A minibinder against a protein E-like adhesin domain

An aspartate sat among the hydrophobic side chains of this site, offering a negative charge beside a largely nonpolar stretch of strands. The target was a surface-adhesin protein E-like domain-containing protein from Pseudomonadota, and the binder was a helical protein of 84 residues. All structures and binding outcomes here came from computation, and none was measured.

Target sequence: MRAALRIAACLLAAPAWANGPWQVALETPAEVVAIDRSSLQRTGDRVSFRERRSLRGGQRDAYSQRPLREVLARRVIDCRSRHVATLSHAAFSDGDALIEHQAVRLRDAAWQPLRQDDPVFRQVCGGS

Starting binder: MRFREFFFLLSPEEQDRVYRFYREVLRRADADEADDEFRELLLRFRRYLRALARRTRLPAGAAIDRWFERFERRAERARRRRRQ

Computed backbone of the complex, before any changes:
Amino acid sequence: MRAALRIAACLLAAPAWANGPWQVALETPAEVVAIDRSSLQRTGDRVSFRERRSLRGGQRDAYSQRPLREVLARRVIDCRSRHVATLSHAAFSDGDALIEHQAVRLRDAAWQPLRQDDPVFRQVCGGS
Amino acid sequence: MRFREFFFLLSPEEQDRVYRFYREVLRRADADEADDEFRELLLRFRRYLRALARRTRLPAGAAIDRWFERFERRAERARRRRRQ
Repeated sequence: MRAALRIAACLLAAPAWANGPWQVALETPAEVVAIDRSSLQRTGDRVSFRERRSLRGGQRDAYSQRPLREVLARRVIDCRSRHVATLSHAAFSDGDALIEHQAVRLRDAAWQPLRQDDPVFRQVCGGS
Repeated sequence: MRFREFFFLLSPEEQDRVYRFYREVLRRADADEADDEFRELLLRFRRYLRALARRTRLPAGAAIDRWFERFERRAERARRRRRQ
């Protein structure tokens, strides 16, 4: 006589974006770019997300001359206009040495066009 | 947990505050500051990071300590080079 209680227990659902696995969008000999799927947050035509870029090449920070190993960013893509802006990023060297961090407000962000078939755009804005 | 993973999970405001503190420590490592005052600044920074990990409930204590030891050595090397 208690089958009706299942409906009342559905009020607490954890957001899927709290524990996102990293999904690889691009892998080349020079870099791996991955998206944190749990961080996807849509507002109208815009989707914000966290991006991890792991660098394998000899790229160095121009000021410190330290090797660049990983860049973590929060970005937003306007899926209608196919433009992207970086809201924040942090660059790390060996031993997780913090080289640089910058953050801007969305209204101050520099928007850049995305190329056709951009793999990050496809994962963030493309459905299937 | 690695320090970059800890940093990644912070809010944008928390990340900015950590970075500003980090940059201030590096700036004062280049300044003609007394060793005991610089050491106190380093201890304050370490305490700040550990408190932040507790407040965010992230299991980052050991990662912060390891990262901080490397940071501390780098800062001390920079101070020694300035005196030469």

That aspartate, the target's D96, was met by binder residues R2, F3, R4 and W67. The binder's first helix also reached target F92 and L72, while its second lay along target L98 to H101. Each candidate carried two swaps in the binder and was compared with the reference, the best design so far.

Candidate 1 combined F7W and Y19K. F7 had rested on the target's A90, F92, L98 and H101, and Y19 on its L98, E100 and H101. Predicted affinity fell sharply. The binder could not be placed reliably. Tryptophan may have crowded the shared patch, or lysine may have covered it poorly.

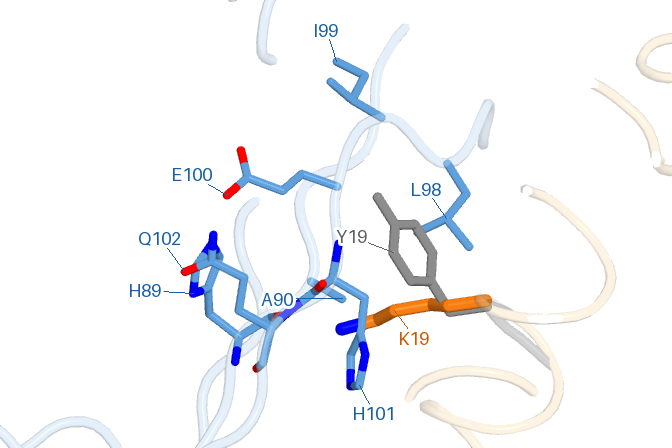
Y19K overlaid on the earlier pose near target L98, E100 and H101, with the old side chain gray, the new one orange and the target's residues blue. Each close-up shows one of several predicted models, with close polar atoms joined by dashes; the text goes by what most predictions agree on, which may be fewer bonds.

Candidate 2 paired Y19V with R70Y, replacing the ring over target L98, E100 and H101 and an arginine lying against target G95. The predicted effect was negative. Y70 touched target D94 and G95, and binder R23 gained a hydrogen bond to the H101 backbone, but V19 reached only H101. Valine was probably too short to span the strand.

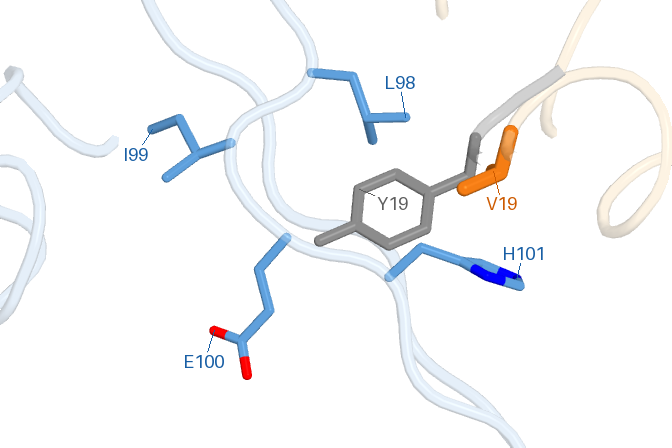
Y19V beside target L98, E100 and H101.

Candidate 3 introduced F7Q and F8N. F7 had covered the target patch around F92, while F8 had touched target W22, R50 and L72 and made a backbone hydrogen bond to R50. The pair was predicted to diminish binding greatly. No dependable pose emerged, perhaps because two neighboring amides could not replace so much nonpolar surface.

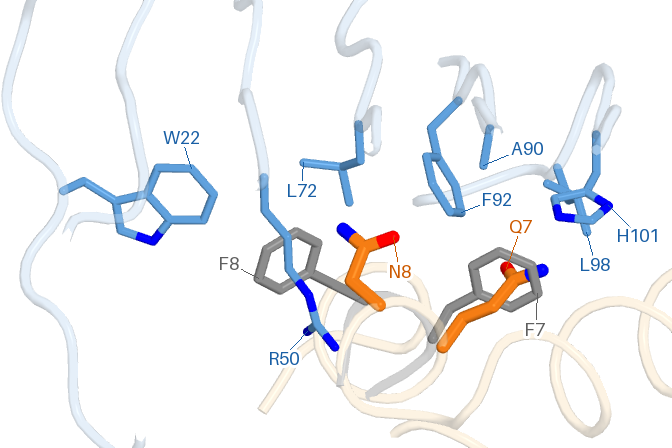
F7Q and F8N overlaid on the earlier pose, with target R50, L72, F92 and L98.

Candidate 4 carried F8R and Y22I. F8 had lain by target R50 and L72, and Y22 had leaned on target L98 and hydrogen-bonded to its backbone. This was expected to be a much weaker binder. Its placement was uncertain, but the new arginine may have been repelled by R50, and isoleucine had no hydroxyl to offer L98.

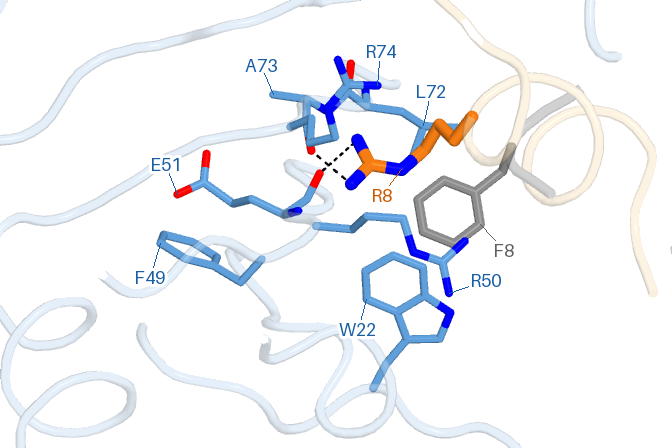
F8R near target W22, R50, L72 and R74.

Candidate 5 joined F3H to Q15M. F3 had contacted target F92 and D96, bonding to the latter through the backbone, and Q15 had touched target H101. Predicted affinity dropped steeply. There was no trustworthy complex to inspect. Histidine may have been too polar beside F92, although the methionine could have contributed.

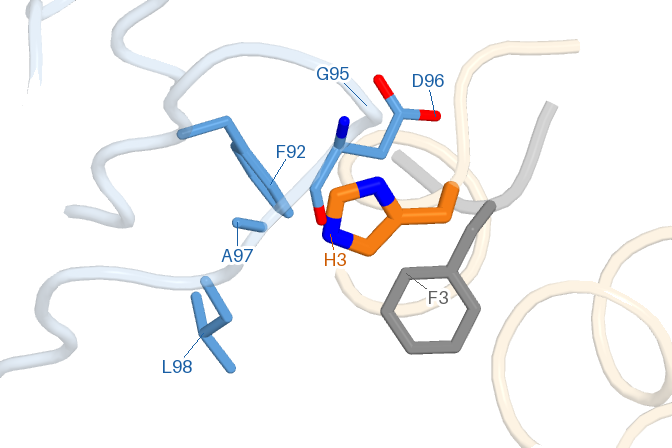
F3H overlaid on the earlier pose near target F92 and D96.

Candidate 6 used R2N and R70T, replacing an arginine salt-bridged to target D96 and another against target G95. The swaps were expected to hurt. N2 only grazed D96, T70 made no lasting contact, and backbone hydrogen bonds from binder R4 to D96 and binder F8 to target R50 disappeared. Short, neutral side chains seemed a poor match for this acidic corner.

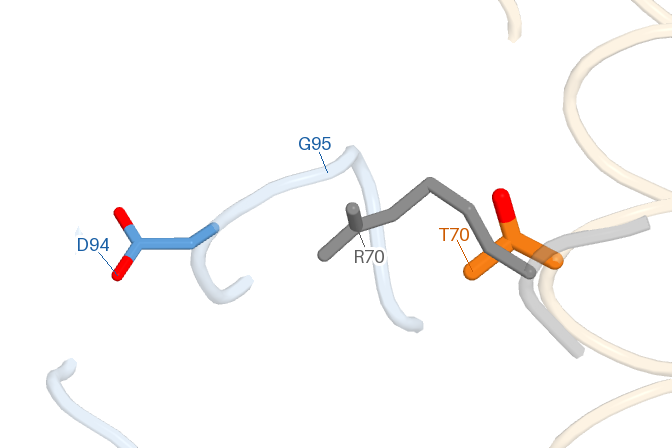
R70T near target D94 and G95.

Candidate 7 changed the same arginines, the partners of target D96 and G95, through R2Y and R70Y. Predicted affinity fell. Y70 reached target D94 as well as G95, but Y2 hardly met D96. Bulk apparently did not substitute for positive charge, though the two positions' shares could not be separated.

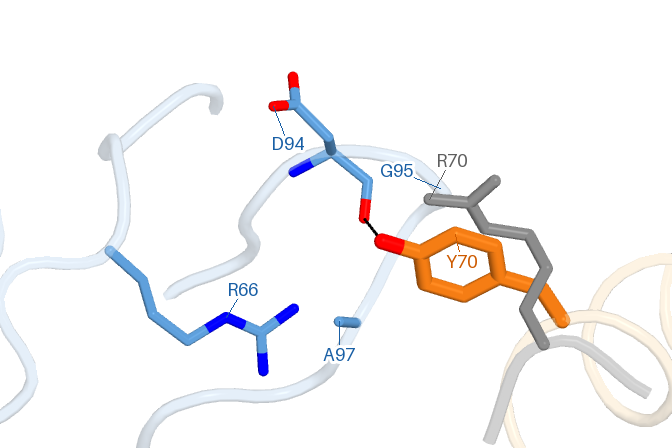
R70Y beside target R66, D94 and G95.

Candidate 8 brought F7Y and Y19H to the two rings that shared target L98 and H101. The combination was predicted to diminish binding. Y7 kept target A90, F92 and H101 and hydrogen-bonded to the histidine, while H19 touched H101 alone. Binder M1 also met target W17. Both new rings had lost L98, suggesting that covering this leucine was worth more than the added bond.

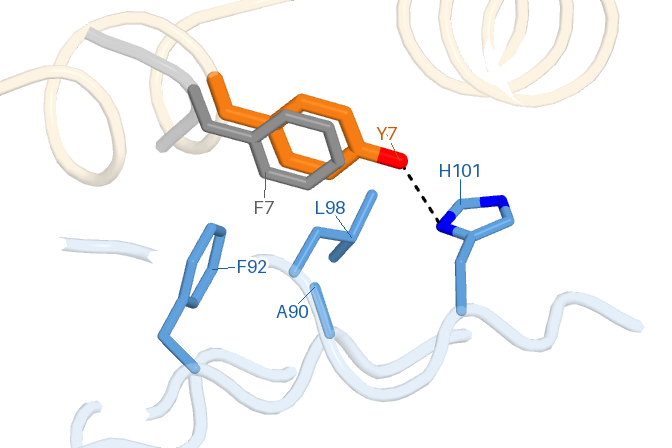
F7Y among target A90, F92, L98 and H101.

Candidate 9 tried F3L, against target F92 and D96, with Y19W, against target L98, E100 and H101. The predicted effect was strongly negative. The pose became unreliable even though both replacements were hydrophobic. Shape may have been the obstacle, with either the branched leucine or the broad tryptophan fitting badly.

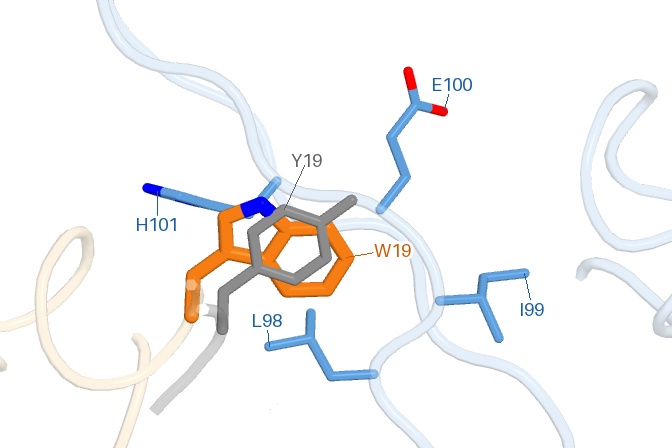
Y19W beside target L98, E100 and H101.

Candidate 10 made L10M and P12L. L10, in a loop, had brushed target R50, and P12, at the start of the second helix, had rested on target R74. A weaker binder was expected. M10 formed a backbone hydrogen bond to that arginine, L12 still touched it, and binder Y22 bonded to target R66. These contacts did not explain the decline.

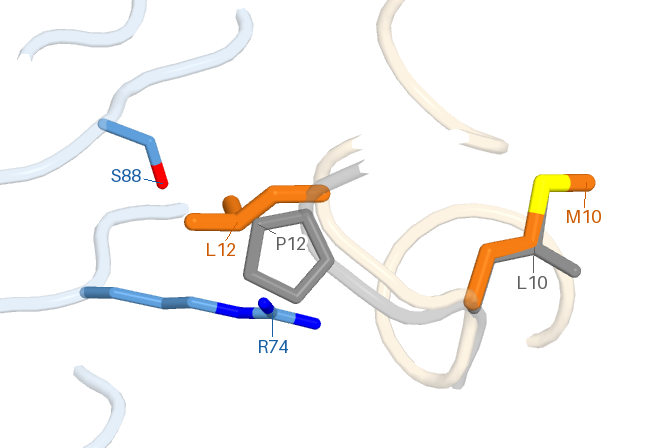
L10M and P12L near target R74 and S88.

Candidate 11 combined L9D and P12V. L9, at the end of the first helix, had scarcely reached target R50, while P12 had touched target R74. Predicted affinity rose, and both swaps entered the reference. D9 formed a salt bridge with R50, and V12 lay loosely near target H101 and A103. Binder F8 now leaned on target R74, moving its backbone hydrogen bond there from R50. The new charge pair was a plausible cause, although neither swap was tested alone.

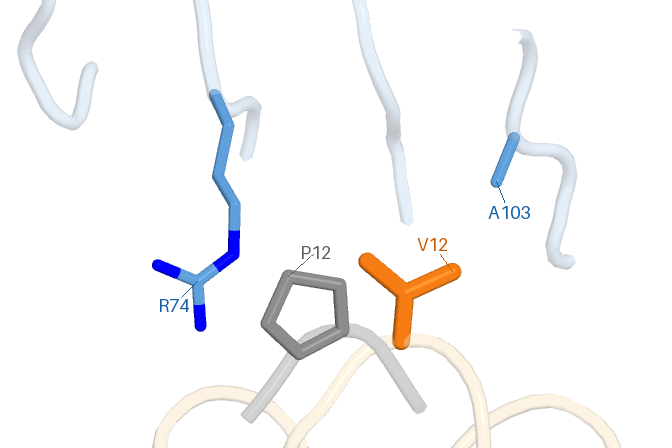
P12V near target R74 and A103.

Candidate 12 paired L10K with W67Y. L10 had made a backbone hydrogen bond to target R74, and W67, on the fourth helix, had lain against target D96 and bonded to its backbone. The pair was expected to hurt badly. K10 kept its bond, but Y67 touched D96 without one, and binder D9 lost its salt bridge. New contacts from binder Q15 to target H101 and binder L58 to target W17 did not compensate. Tyrosine probably misplaced the hydrogen-bond donor, and lysine may have disturbed the charge pairing near the target's arginines.

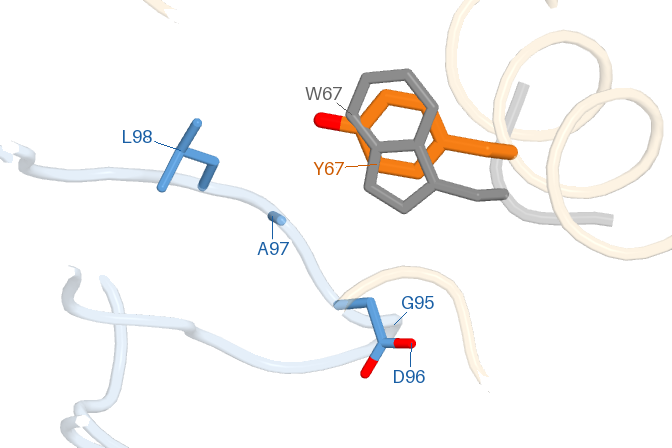
W67Y beside target G95, D96, A97 and L98.

Candidate 13 carried F3M and F8Q. In this reference F3 touched target D96, and F8 lay across target R50, L72, A73 and R74. Predicted affinity was essentially unchanged, and the reference stayed. M3 preserved the contact and backbone bond with D96. Q8 touched target W22 and L72 and made a backbone bond to R50, while binder W67 shifted its packing from D96 to L98. Flexible, unbranched side chains could apparently stand in for both rings here.

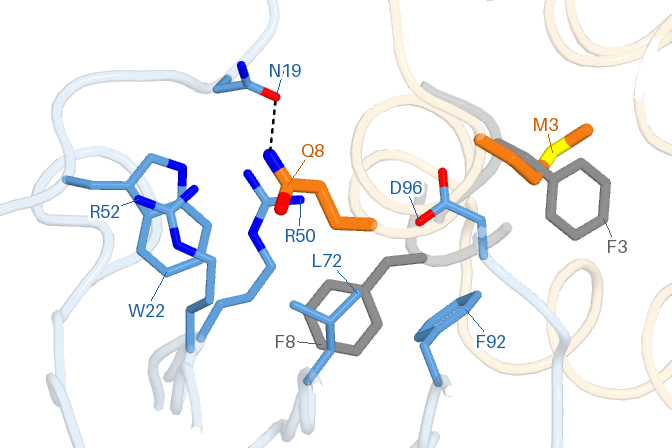
F3M and F8Q with target W22, R50, L72, F92 and D96.

Candidate 14 introduced F3W, beside target D96, and R70E, where the arginine now hydrogen-bonded to the backbone of target G95. Predicted affinity fell a long way. E70 of the binder lost contact, W3 touched D96 without its backbone bond, and binder R4 and W67 also lost their backbone-mediated bonds to D96. A bulky ring and a negative charge near the aspartate may each have helped to pry this cluster apart.

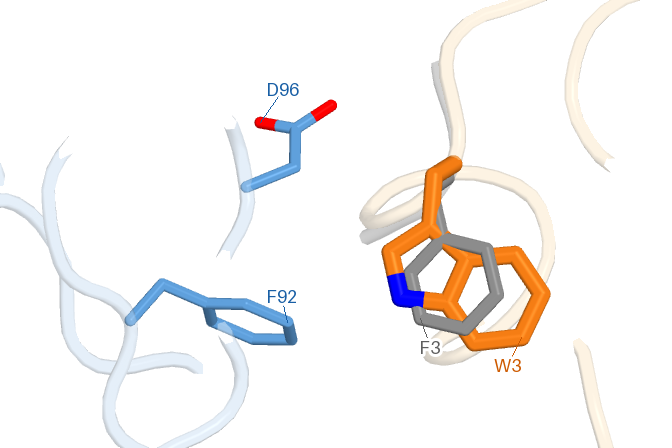
F3W near target F92 and D96.

Candidate 15 made S11P, in the loop before the second helix, and A75V, in the fourth helix. Neither position had a lasting target contact. The swaps were predicted to boost binding, and both were carried forward. The new residues also stayed off the target, and binder L10 lost its backbone bond to target R74, so contacts offered no explanation. Proline may have stiffened the loop, or valine improved the binder's own packing.

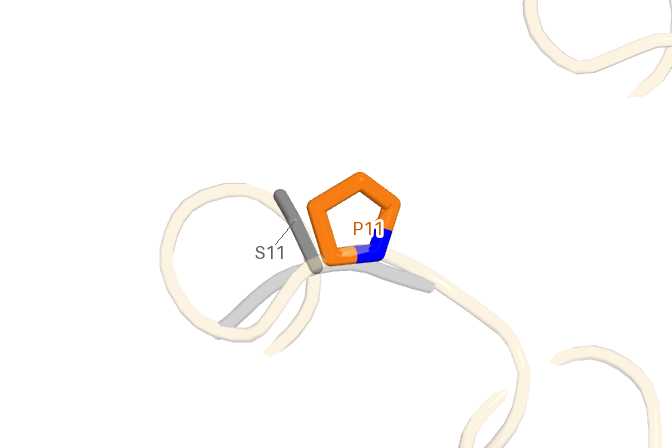
S11P, with no target residue close enough to be drawn.

Candidate 16 joined R2V to Q15M, replacing the salt bridge to target D96 and a contact with target H101. The predicted effect was negative. M15 still touched H101, whereas V2 made only glancing contact with D96. As with asparagine and tyrosine at this position, the missing charge was the likely cost.

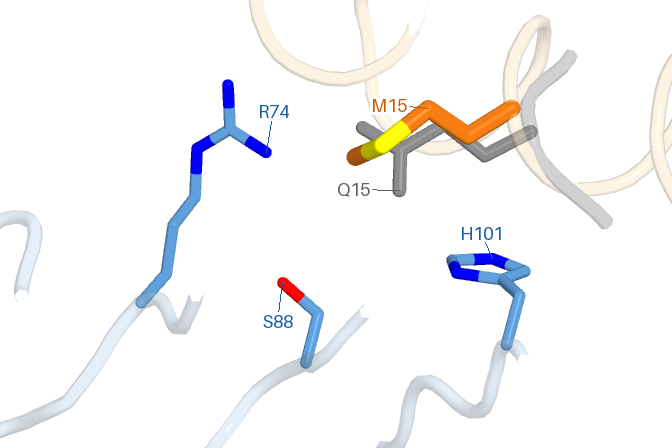
Q15M near target R74, S88 and H101.

Candidate 17 used D16A and T56S. D16 had just brushed target H101, and T56, on the third helix, had no stable target partner. The expected effect was neutral, and neither swap was kept. A16 remained marginal and S56 stayed clear, while binder Q15 gained a hydrogen bond to H101. Both positions seemed too peripheral to matter much.

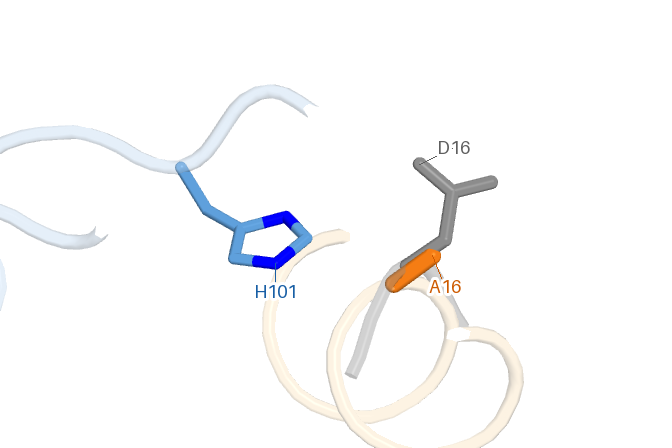
D16A near target H101.

Candidate 18 paired D16A, at the fringe of target H101, with L42Q, at a third-helix position away from the target. Predicted affinity held level, leaving the reference in place. Q42 made no lasting contact, and binder Q15 again bonded to H101. That bond had now twice appeared without an evident benefit.

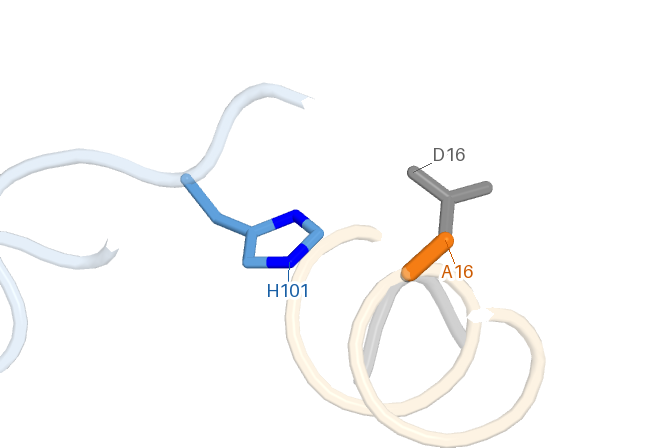
D16A near target H101, with the old binder overlaid on the new pose.

The best design overall was candidate 15, carrying L9D, S11P, P12V and A75V. It was expected to be a much stronger binder than the start, and its interface was modelled with confidence.

Final binder: MRFREFFFDLPVEEQDRVYRFYREVLRRADADEADDEFRELLLRFRRYLRALARRTRLPAGAAIDRWFERFERRVERARRRRRQ

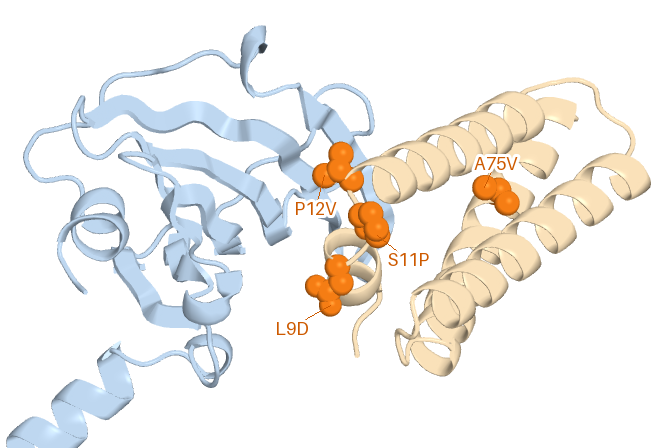
The final complex, with the target pale blue, the binder pale orange and the side chains that differ from the start as orange spheres.

The predictions favored a binder that surrounded target D96 with arginines at positions 2 and 4, a backbone bond at position 3 and the indole of W67, with R70 bonding to neighboring target G95. Binder R4, never swapped, also paired with target E70. Along the strands, they favored phenylalanine at 7 over target A90, F92, L98 and H101, and tyrosines at 19 and 22 against L98. An aspartate at 9 suited target R50, and proline at 11, valine at 12 and valine at 75 accompanied the predicted gains. Methionine at 3 with glutamine at 8 was tolerated, as was alanine at 16.

Because swaps came in pairs, the warnings were less specific. The predictions disfavored neutral residues at 2, tryptophan at 3 or 7, glutamate at 70, positive charges at 8 or 10 near the target's arginines, and changes that uncovered target L98 or broke the hydrogen bonds around D96.